Interviewer: The target is the chemotaxis protein CheW from a Gammaproteobacteria bacterium.

Target sequence: MSPEGDLSRIRAFLIPLGEFEMLLPNATVAEVVDYHPPRPIAGAPAWMLGIYNWRGRDLPLYSQEHAMGQRVPEPSRRSRILIINGLTQARGAAQYGILARGIPHLVMVDRNNIAAREQLLKSPVVRAFARLEDADVLIPDLDRIEAMLAGVMASAPAAD

Starting binder: DIERHWRAYRELQEKLDRAREEAKRRLGLSDEELFRRRLPFSNLSPEEKQVARDFLEALVELAR

Computed backbone of the complex, before any changes:
């Protein structure tokens, strides 16, 4: 069989962010849950939405759109949170949430349906833009994101 | 290289898919219920985490 056939496909999440969709490998996502407002952290950067309680555990909630300097409207009933298992050893980012504008969906990716896309914006939290069939998607810099989350979590005041 | 990292991730995905299907059968869950529940793939080993990171690098290389 061709190495680029159906047997070589992988599943990934496409995560709605308004102007762009974000591409994440399926293995990084532990759960998709409904949005509930997090508890804000005083003095935190805009991309650190606050602390979200997931199944009795407090996790940082991250916004890719804020981190890219985009205007971010209030979350709606369609908003979701993806719970991510961190890929690095960064303390404070072992698990974290990513805000989605709507329901993420699974897509199939292979060498034949993903292609180069010019940089639609420049940001330290974006590794690349790609064309996935008919969609423009961004590939996030998860190592950078997890380091940023760890930095905020290490300097955040302890909750009383 | 791209092919090696892609293949390693696909093997991880197949392993996780088999674990999901087995859990679905044993627990009597629908695909939606299984998708929403936290299950074994949520605790990747350090090696499996590196496989996922290497795959992201492969995606970046294809996107250039």
């Amino acid at each position: 069989m061709s190495p680029e056939g159906d047997l070589s496909r992988i599943r990934a999440f496409l995560i709605p962010l308004g102007e762009f969709e974000m591409l994440l490998p399926n293995a990084t996502v532990a759960e998709v849950v409904d949005y509930h407002p997090p508890r804000p952290i005083a003095g935190a950067p805009a991309w650190m939405l606050g602390i979200y309680n997931w199944r009795g555990r407090d996790l940082p909630l991250y916004s890719q759109e804020h981190a890219m300097g985009q205007r971010v409207p209030e979350p709606s009933r369609r908003s979701r949170i993806l719970i991510i298992n961190g890929l690095t050893q960064a303390r404070g980012a072992a698990q974290y949430g990513i805000l989605a504008r709507g329901i993420p969906h699974l897509v199939m990716v292979d060498r034949n349906n993903i292609a180069a896309r010019e940089q639609l914006l420049k940001s330290p939290v974006v590794r690349a833009f790609a064309r996935l069939e008919d969609a423009d998607v961004l590939i996030p810099d998860l190592d950078r994101i997890e380091a940023m989350l760890a930095g905020v979590m290490a300097s955040a005041p302890a909750a009383d | 290289d791209i092919e090696r990292h892609w293949r390693a991730y696909r093997e991880l995905q197949e392993k996780l898919d088999r674990a999901r299907e087995e859990a679905k059968r044993r627990l009597g869950l629908s695909d939606e219920e299984l998708f929403r529940r936290r299950l074994p793939f949520s605790n990747l080993s350090p090696e499996e985490k590196q496989v996922a990171r290497d795959f992201l690098e492969a995606l970046v290389e294809l996107a250039r």

Designer: Every structure and outcome here is computed, and none comes from a binding measurement.

Interviewer: Does leucine in place of Phe41 improve, impair or maintain binding? This binder loop residue only grazes target Ala27, Val29, Ala30 and Asn85.

Designer: It is predicted to maintain binding, so the starting design remains the baseline. Leucine finds no lasting contact, and the ring probably contributes little to begin with.

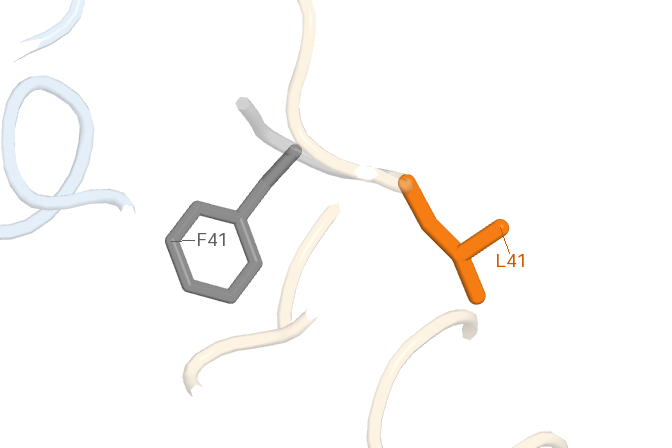
Leucine in place of Phe41, with the old side chain gray and the new one orange; target residues, blue in close-ups, are too distant to appear. Here and below, any dashes link polar atoms that lie close in one sampled model; the description keeps to bonds found in a majority of the models.

Interviewer: Binder Ala52, in the third helix, rests against target Leu87. Does isoleucine there gain or lose affinity?

Designer: It gains predicted affinity and becomes the baseline. Ile52 reaches target Ala27 as well as Leu87, probably filling hydrophobic space that alanine leaves empty.

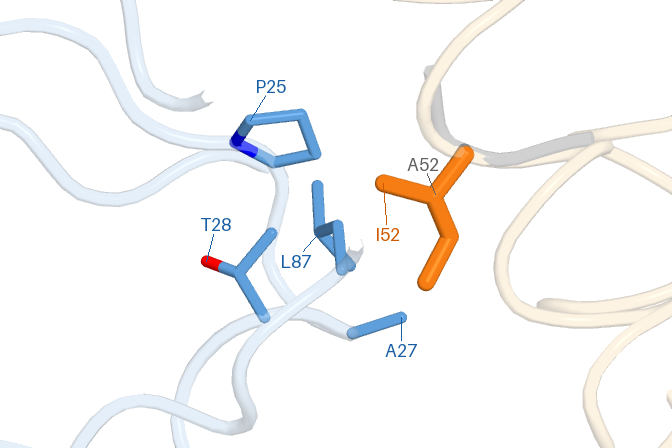
Isoleucine in place of Ala52, beside target Pro25, Ala27, Thr28 and Leu87.

Interviewer: Could aspartate in place of Glu3, serine in place of Asp17 and valine in place of Ile52 boost binding? The old residues touch target Leu7, form a salt bridge with Arg11, and contact Ala27 and Leu87, respectively.

Designer: No, they are expected to reduce it. Asp3 pairs with target Arg111, but Ser17 gives up the Arg11 bridge and Val52 trades Ala27 for Pro25. Either loss could be responsible.

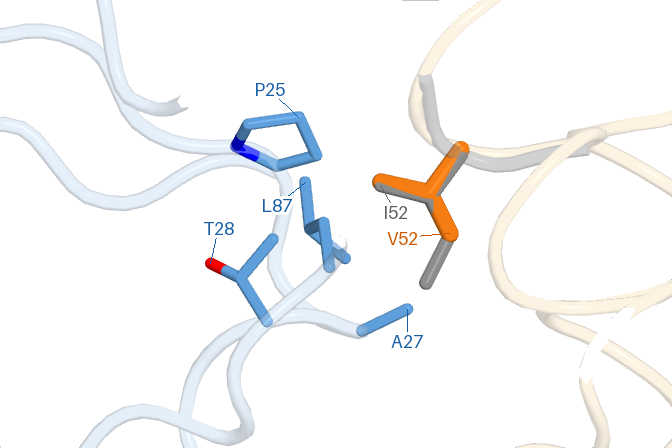
Valine in place of Ile52, near target Pro25, Ala27, Thr28 and Leu87.

Interviewer: How does a candidate fare with aspartate in place of Leu39, tyrosine in place of Phe41 and leucine in place of Ala63? Leu39 has no stable contact. Phe41 now lies against target Asn26 and Ala27, its backbone bonding to Asn85. Ala63 touches target Ala130 and shares a backbone hydrogen bond with Arg117.

Designer: It fares better in the predictions, and all three replacements join the baseline. Tyr41 adds hydrogen bonds to target Arg11 and Asn26, Leu63 spreads over Ile114, Ala115, Ala116 and Ala130, and Asp39 stays unengaged. The new bonds and wider hydrophobic contact may both help, but neither is isolated.

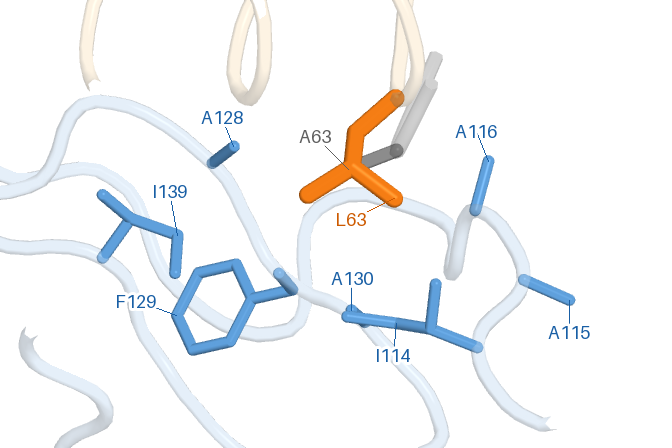
Leucine in place of Ala63, among target residues including Ile114, Ala115, Ala116 and Ala130.

Interviewer: Should binding be worse with phenylalanine in place of Leu44, valine in place of Ile52 and glutamate in place of Leu62? Leu44 touches target Asn85, Ile52 touches Ala27 and Leu87, and Leu62 touches Leu7.

Designer: Yes, it is predicted to be far worse. Phe44 moves to target Ala27, Val52 keeps only Leu87, and Glu62 pairs with Arg111. Binder Trp6 also leaves target Ile10. The added charge pairing apparently cannot repay the lost packing.

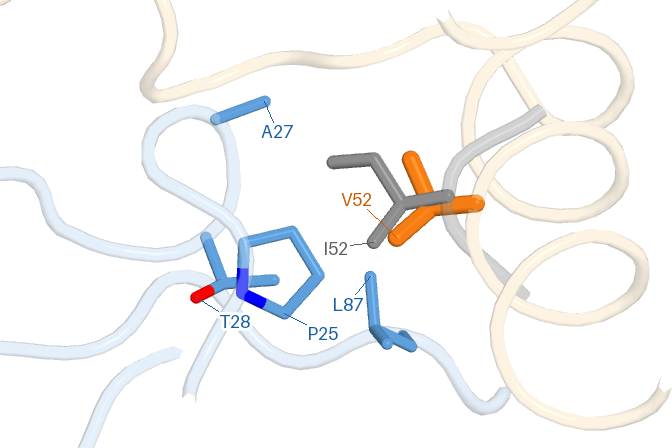
Valine in place of Ile52, with target Pro25, Ala27, Thr28 and Leu87.

Interviewer: In which direction does asparagine in place of Lys49 push binding? The lysine hydrogen-bonds to the backbone of target Gly86 and lies along Gly86 and Leu87.

Designer: Downward, as modelled. Asn49 retains only Leu87 and is probably too short to reach the Gly86 backbone.

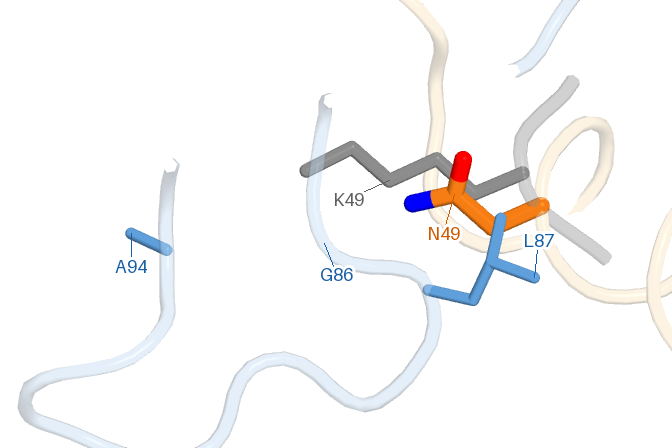
Asparagine in place of Lys49, near target Gly86, Leu87 and Ala94.

Interviewer: What is your estimate for arginine in place of that same Lys49?

Designer: It is expected to maintain binding, and the baseline keeps lysine. Arg49 bonds to the backbones of target Gly86 and Ala94, though it gives up lysine's packing. A long hydrogen-bond donor seems to suit this loop.

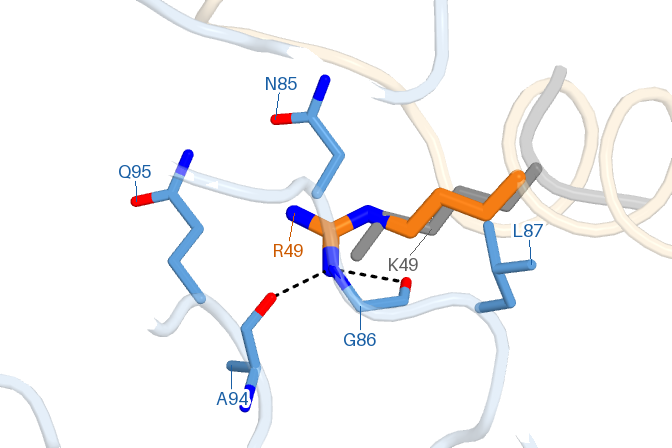
Arginine in place of Lys49, near target Asn85, Gly86, Leu87, Ala94 and Gln95.

Interviewer: Binder Glu57 forms a salt bridge with target Arg127. Does aspartate there lose or gain affinity?

Designer: Neither, by prediction, so glutamate stays. Asp57 makes the same bridge, suggesting that the flexible arginine accommodates either length.

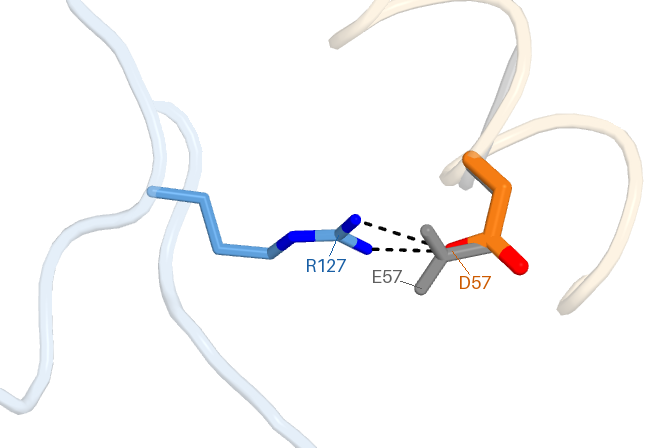
Aspartate in place of Glu57, beside target Arg127.

Interviewer: Could asparagine in place of Tyr9 boost binding? This first-helix tyrosine sits against target Ile10, Pro25 and Ala27 and hydrogen-bonds to Asn26 and Ala27.

Designer: No, it is predicted to reduce binding sharply. Asn9 touches only Ile10, and binder Tyr41 loses its bond to target Arg11. Asparagine presumably cannot match a ring that both covers the hydrophobic surface and carries a hydroxyl to the backbone beyond.

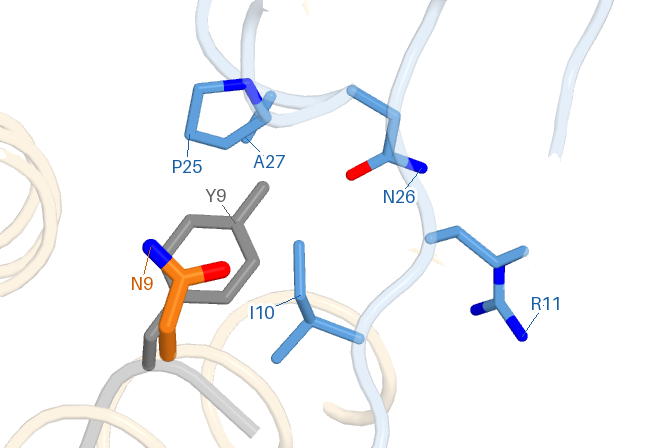
Asparagine in place of Tyr9, with target Ile10, Arg11, Pro25, Asn26 and Ala27.

Interviewer: How does the binder fare with tyrosine in place of Trp6, asparagine in place of Gln13 and glutamine in place of Lys49? Trp6 covers target Leu7, Ser8, Ile10, Val109 and Asp110. Gln13 and Lys49 bond to the backbones of target Arg11 and Gly86.

Designer: It is expected to fare far worse. Tyr6 keeps only Leu7 and Ile10, and Asn13 switches to target Asn26. Gln49 still bonds to Gly86, so I suspect the smaller ring or the lost Arg11 bond, though the effects cannot be separated.

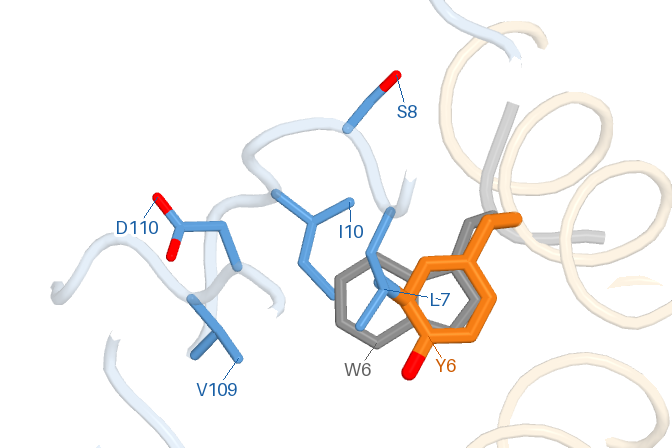
Tyrosine in place of Trp6, near target Leu7, Ser8, Ile10, Val109 and Asp110.

Interviewer: Should isoleucine in place of Leu44, tyrosine in place of Lys49 and lysine in place of Arg53 weaken binding? Leu44 touches target Asn85, Lys49 holds Gly86 and Leu87, and Arg53 lies on Leu87 while pairing with Asp143.

Designer: Yes, greatly, according to the predictions. Ile44 keeps Asn85, but Tyr49 shifts to target Ala93 and Lys53 merely brushes its partners. The hold around Leu87 probably loosens, even with the positive charge at 53 preserved.

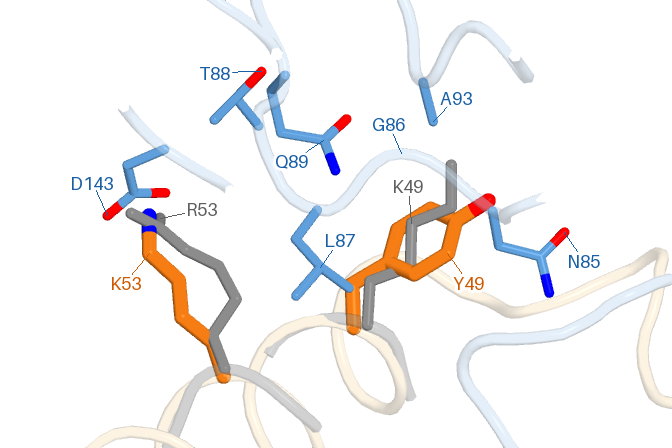
Tyrosine in place of Lys49 and lysine in place of Arg53, near target residues including Gly86, Leu87, Ala93 and Asp143.

Interviewer: Which way does methionine in place of Leu29 push binding? This binder loop residue has no consistent target contact.

Designer: Nowhere; predicted binding stays put, and so does the baseline. Methionine stays off the target too, which probably explains it.

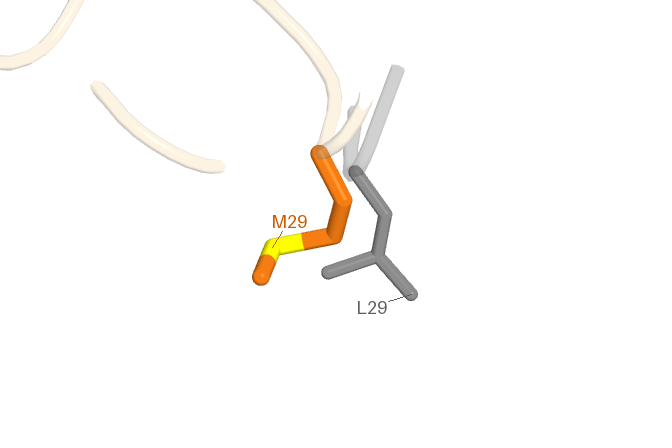
Methionine in place of Leu29, with no target residue near enough to draw.

Interviewer: Does histidine in place of Ile52, which touches target Ala27 and Leu87, improve, impair or maintain binding?

Designer: It is predicted to impair binding severely. His52 keeps both neighbours and adds target Pro25, but binder Tyr9 loses its hold on Ala27 and a hydrogen bond to Asn26. The polar ring may crowd the tyrosine in their shared hydrophobic patch.

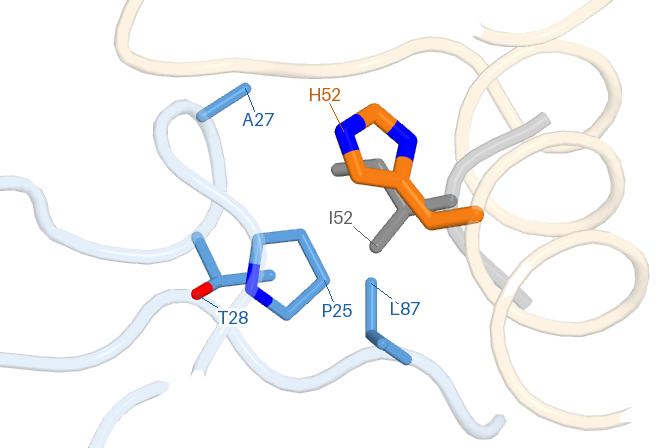
Histidine in place of Ile52, beside target Pro25, Ala27, Thr28 and Leu87.

Interviewer: Binder Leu44 rests on target Asn85. Does histidine there gain or lose affinity?

Designer: It loses predicted affinity. His44 leaves Asn85 to bond with the backbone of target Ala27, while binder Arg36 loses its salt bridge to target Glu31. Leucine may hold this stretch of the binder in a more favorable position.

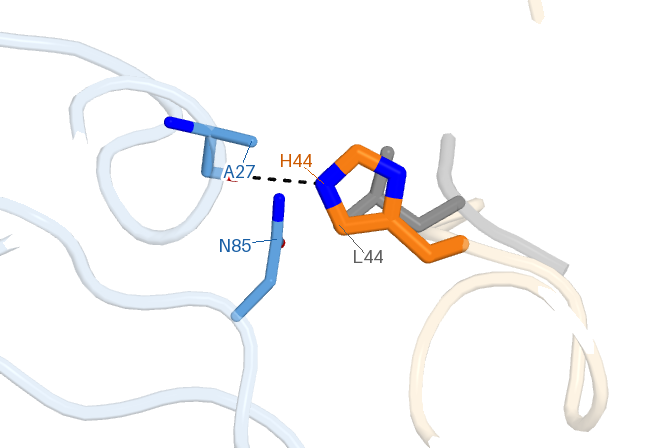
Histidine in place of Leu44, near target Ala27 and Asn85.

Interviewer: Could tryptophan in place of Ile2, asparagine in place of Arg7 and tyrosine in place of Ile52 boost binding? Ile2 and Arg7 only skim target Leu7 and Ser8, while Ile52 contacts Ala27 and Leu87.

Designer: No, they are expected to reduce it greatly. Trp2 reaches target Arg111, Asn7 remains peripheral, and Tyr52 adds Pro25 and Thr28, yet the Arg36 bridge to target Glu31 disappears. The contacts give no clear explanation, though the histidine result suggests that rings fit poorly at 52.

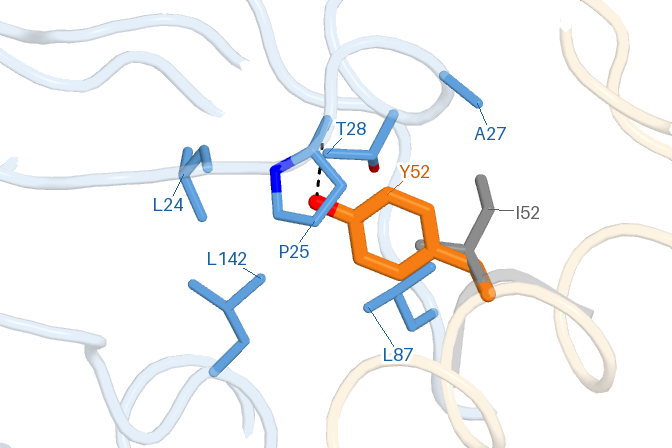
Tyrosine in place of Ile52, among target Leu24, Pro25, Ala27, Thr28, Leu87 and Leu142.

Interviewer: How does a candidate fare with aspartate in place of Gln13, leucine in place of Arg36 and histidine in place of Tyr41? Gln13 bonds to the backbone of target Arg11, Arg36 engages Glu31 and Arg55, and Tyr41 meets Arg11, Asn26, Ala27 and Asn85.

Designer: It fares worse in the modelling. Asp13 pairs with Arg11 and bonds to Asn26, but Leu36 scarcely reaches Glu31 and His41 disengages. Those losses plausibly outweigh the new salt bridge.

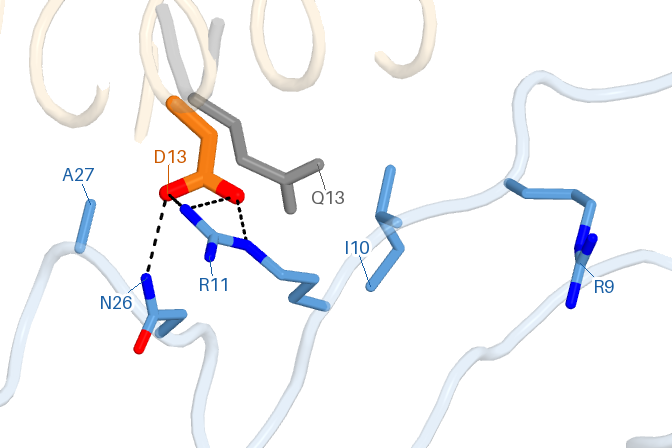
Aspartate in place of Gln13, near target Arg9, Ile10, Arg11, Asn26 and Ala27.

Interviewer: Should binding be worse with phenylalanine in place of Arg10, arginine in place of Lys49 and methionine in place of Phe55? Arg10 touches target Ser8 and bonds to the Arg9 backbone, Lys49 holds Gly86 and Leu87, and Phe55 lies on Ile10 and Pro25.

Designer: Yes, it is predicted to be far worse, and the modelled arrangement is too uncertain to assign contacts. Arg49 is tolerated alone, so suspicion falls on the replacements at 10 and 55.

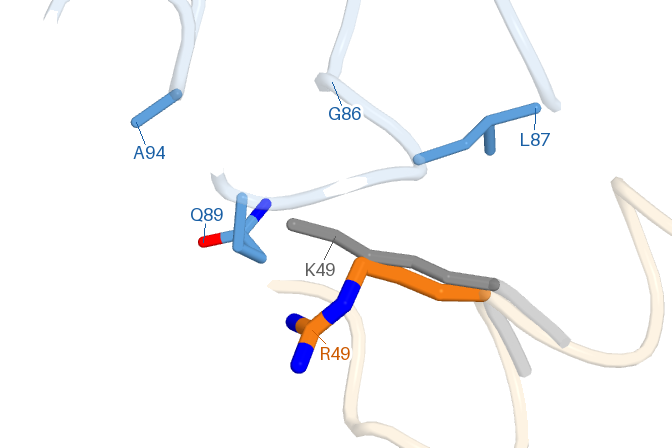
Arginine in place of Lys49, near target Gly86, Leu87, Gln89 and Ala94.

Interviewer: Which design comes out best overall?

Designer: The one carrying Asp39, Tyr41, Ile52 and Leu63. It is predicted to bind far better than the start, with a confidently modelled interface.

Final binder: DIERHWRAYRELQEKLDRAREEAKRRLGLSDEELFRRRDPYSNLSPEEKQVIRDFLEALVELLR

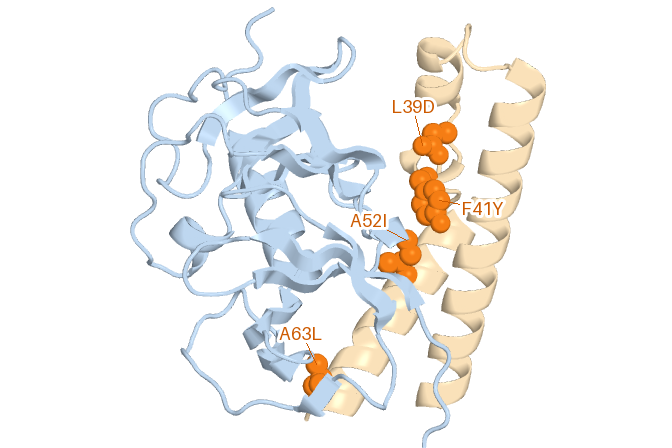
The final complex, with the target pale blue, the binder pale orange and side chains that differ from the start as orange spheres.

Interviewer: What does this target want from a binder?

Designer: The predictions favor hydrophobic coverage of target Ile10, Pro25, Ala27 and Leu87, edged with hydrogen bonds. The clearest preferences on the binder are tyrosine at 9, isoleucine at 52, leucine at 44, and lysine or arginine at 49 to reach target Gly86. Either acidic residue at 57 serves target Arg127.

Evidence from combined replacements also favors keeping the large rings of binder Trp6 and Phe55, the polar contacts of Arg10, Gln13, Asp17, Arg36, Tyr41 and Arg53, and the packing of Leu62 and Leu63.

The predictions discourage shrinking Tyr9, putting a short side chain at 49, introducing rings at 44 or 52, and trading established packing for a new salt bridge.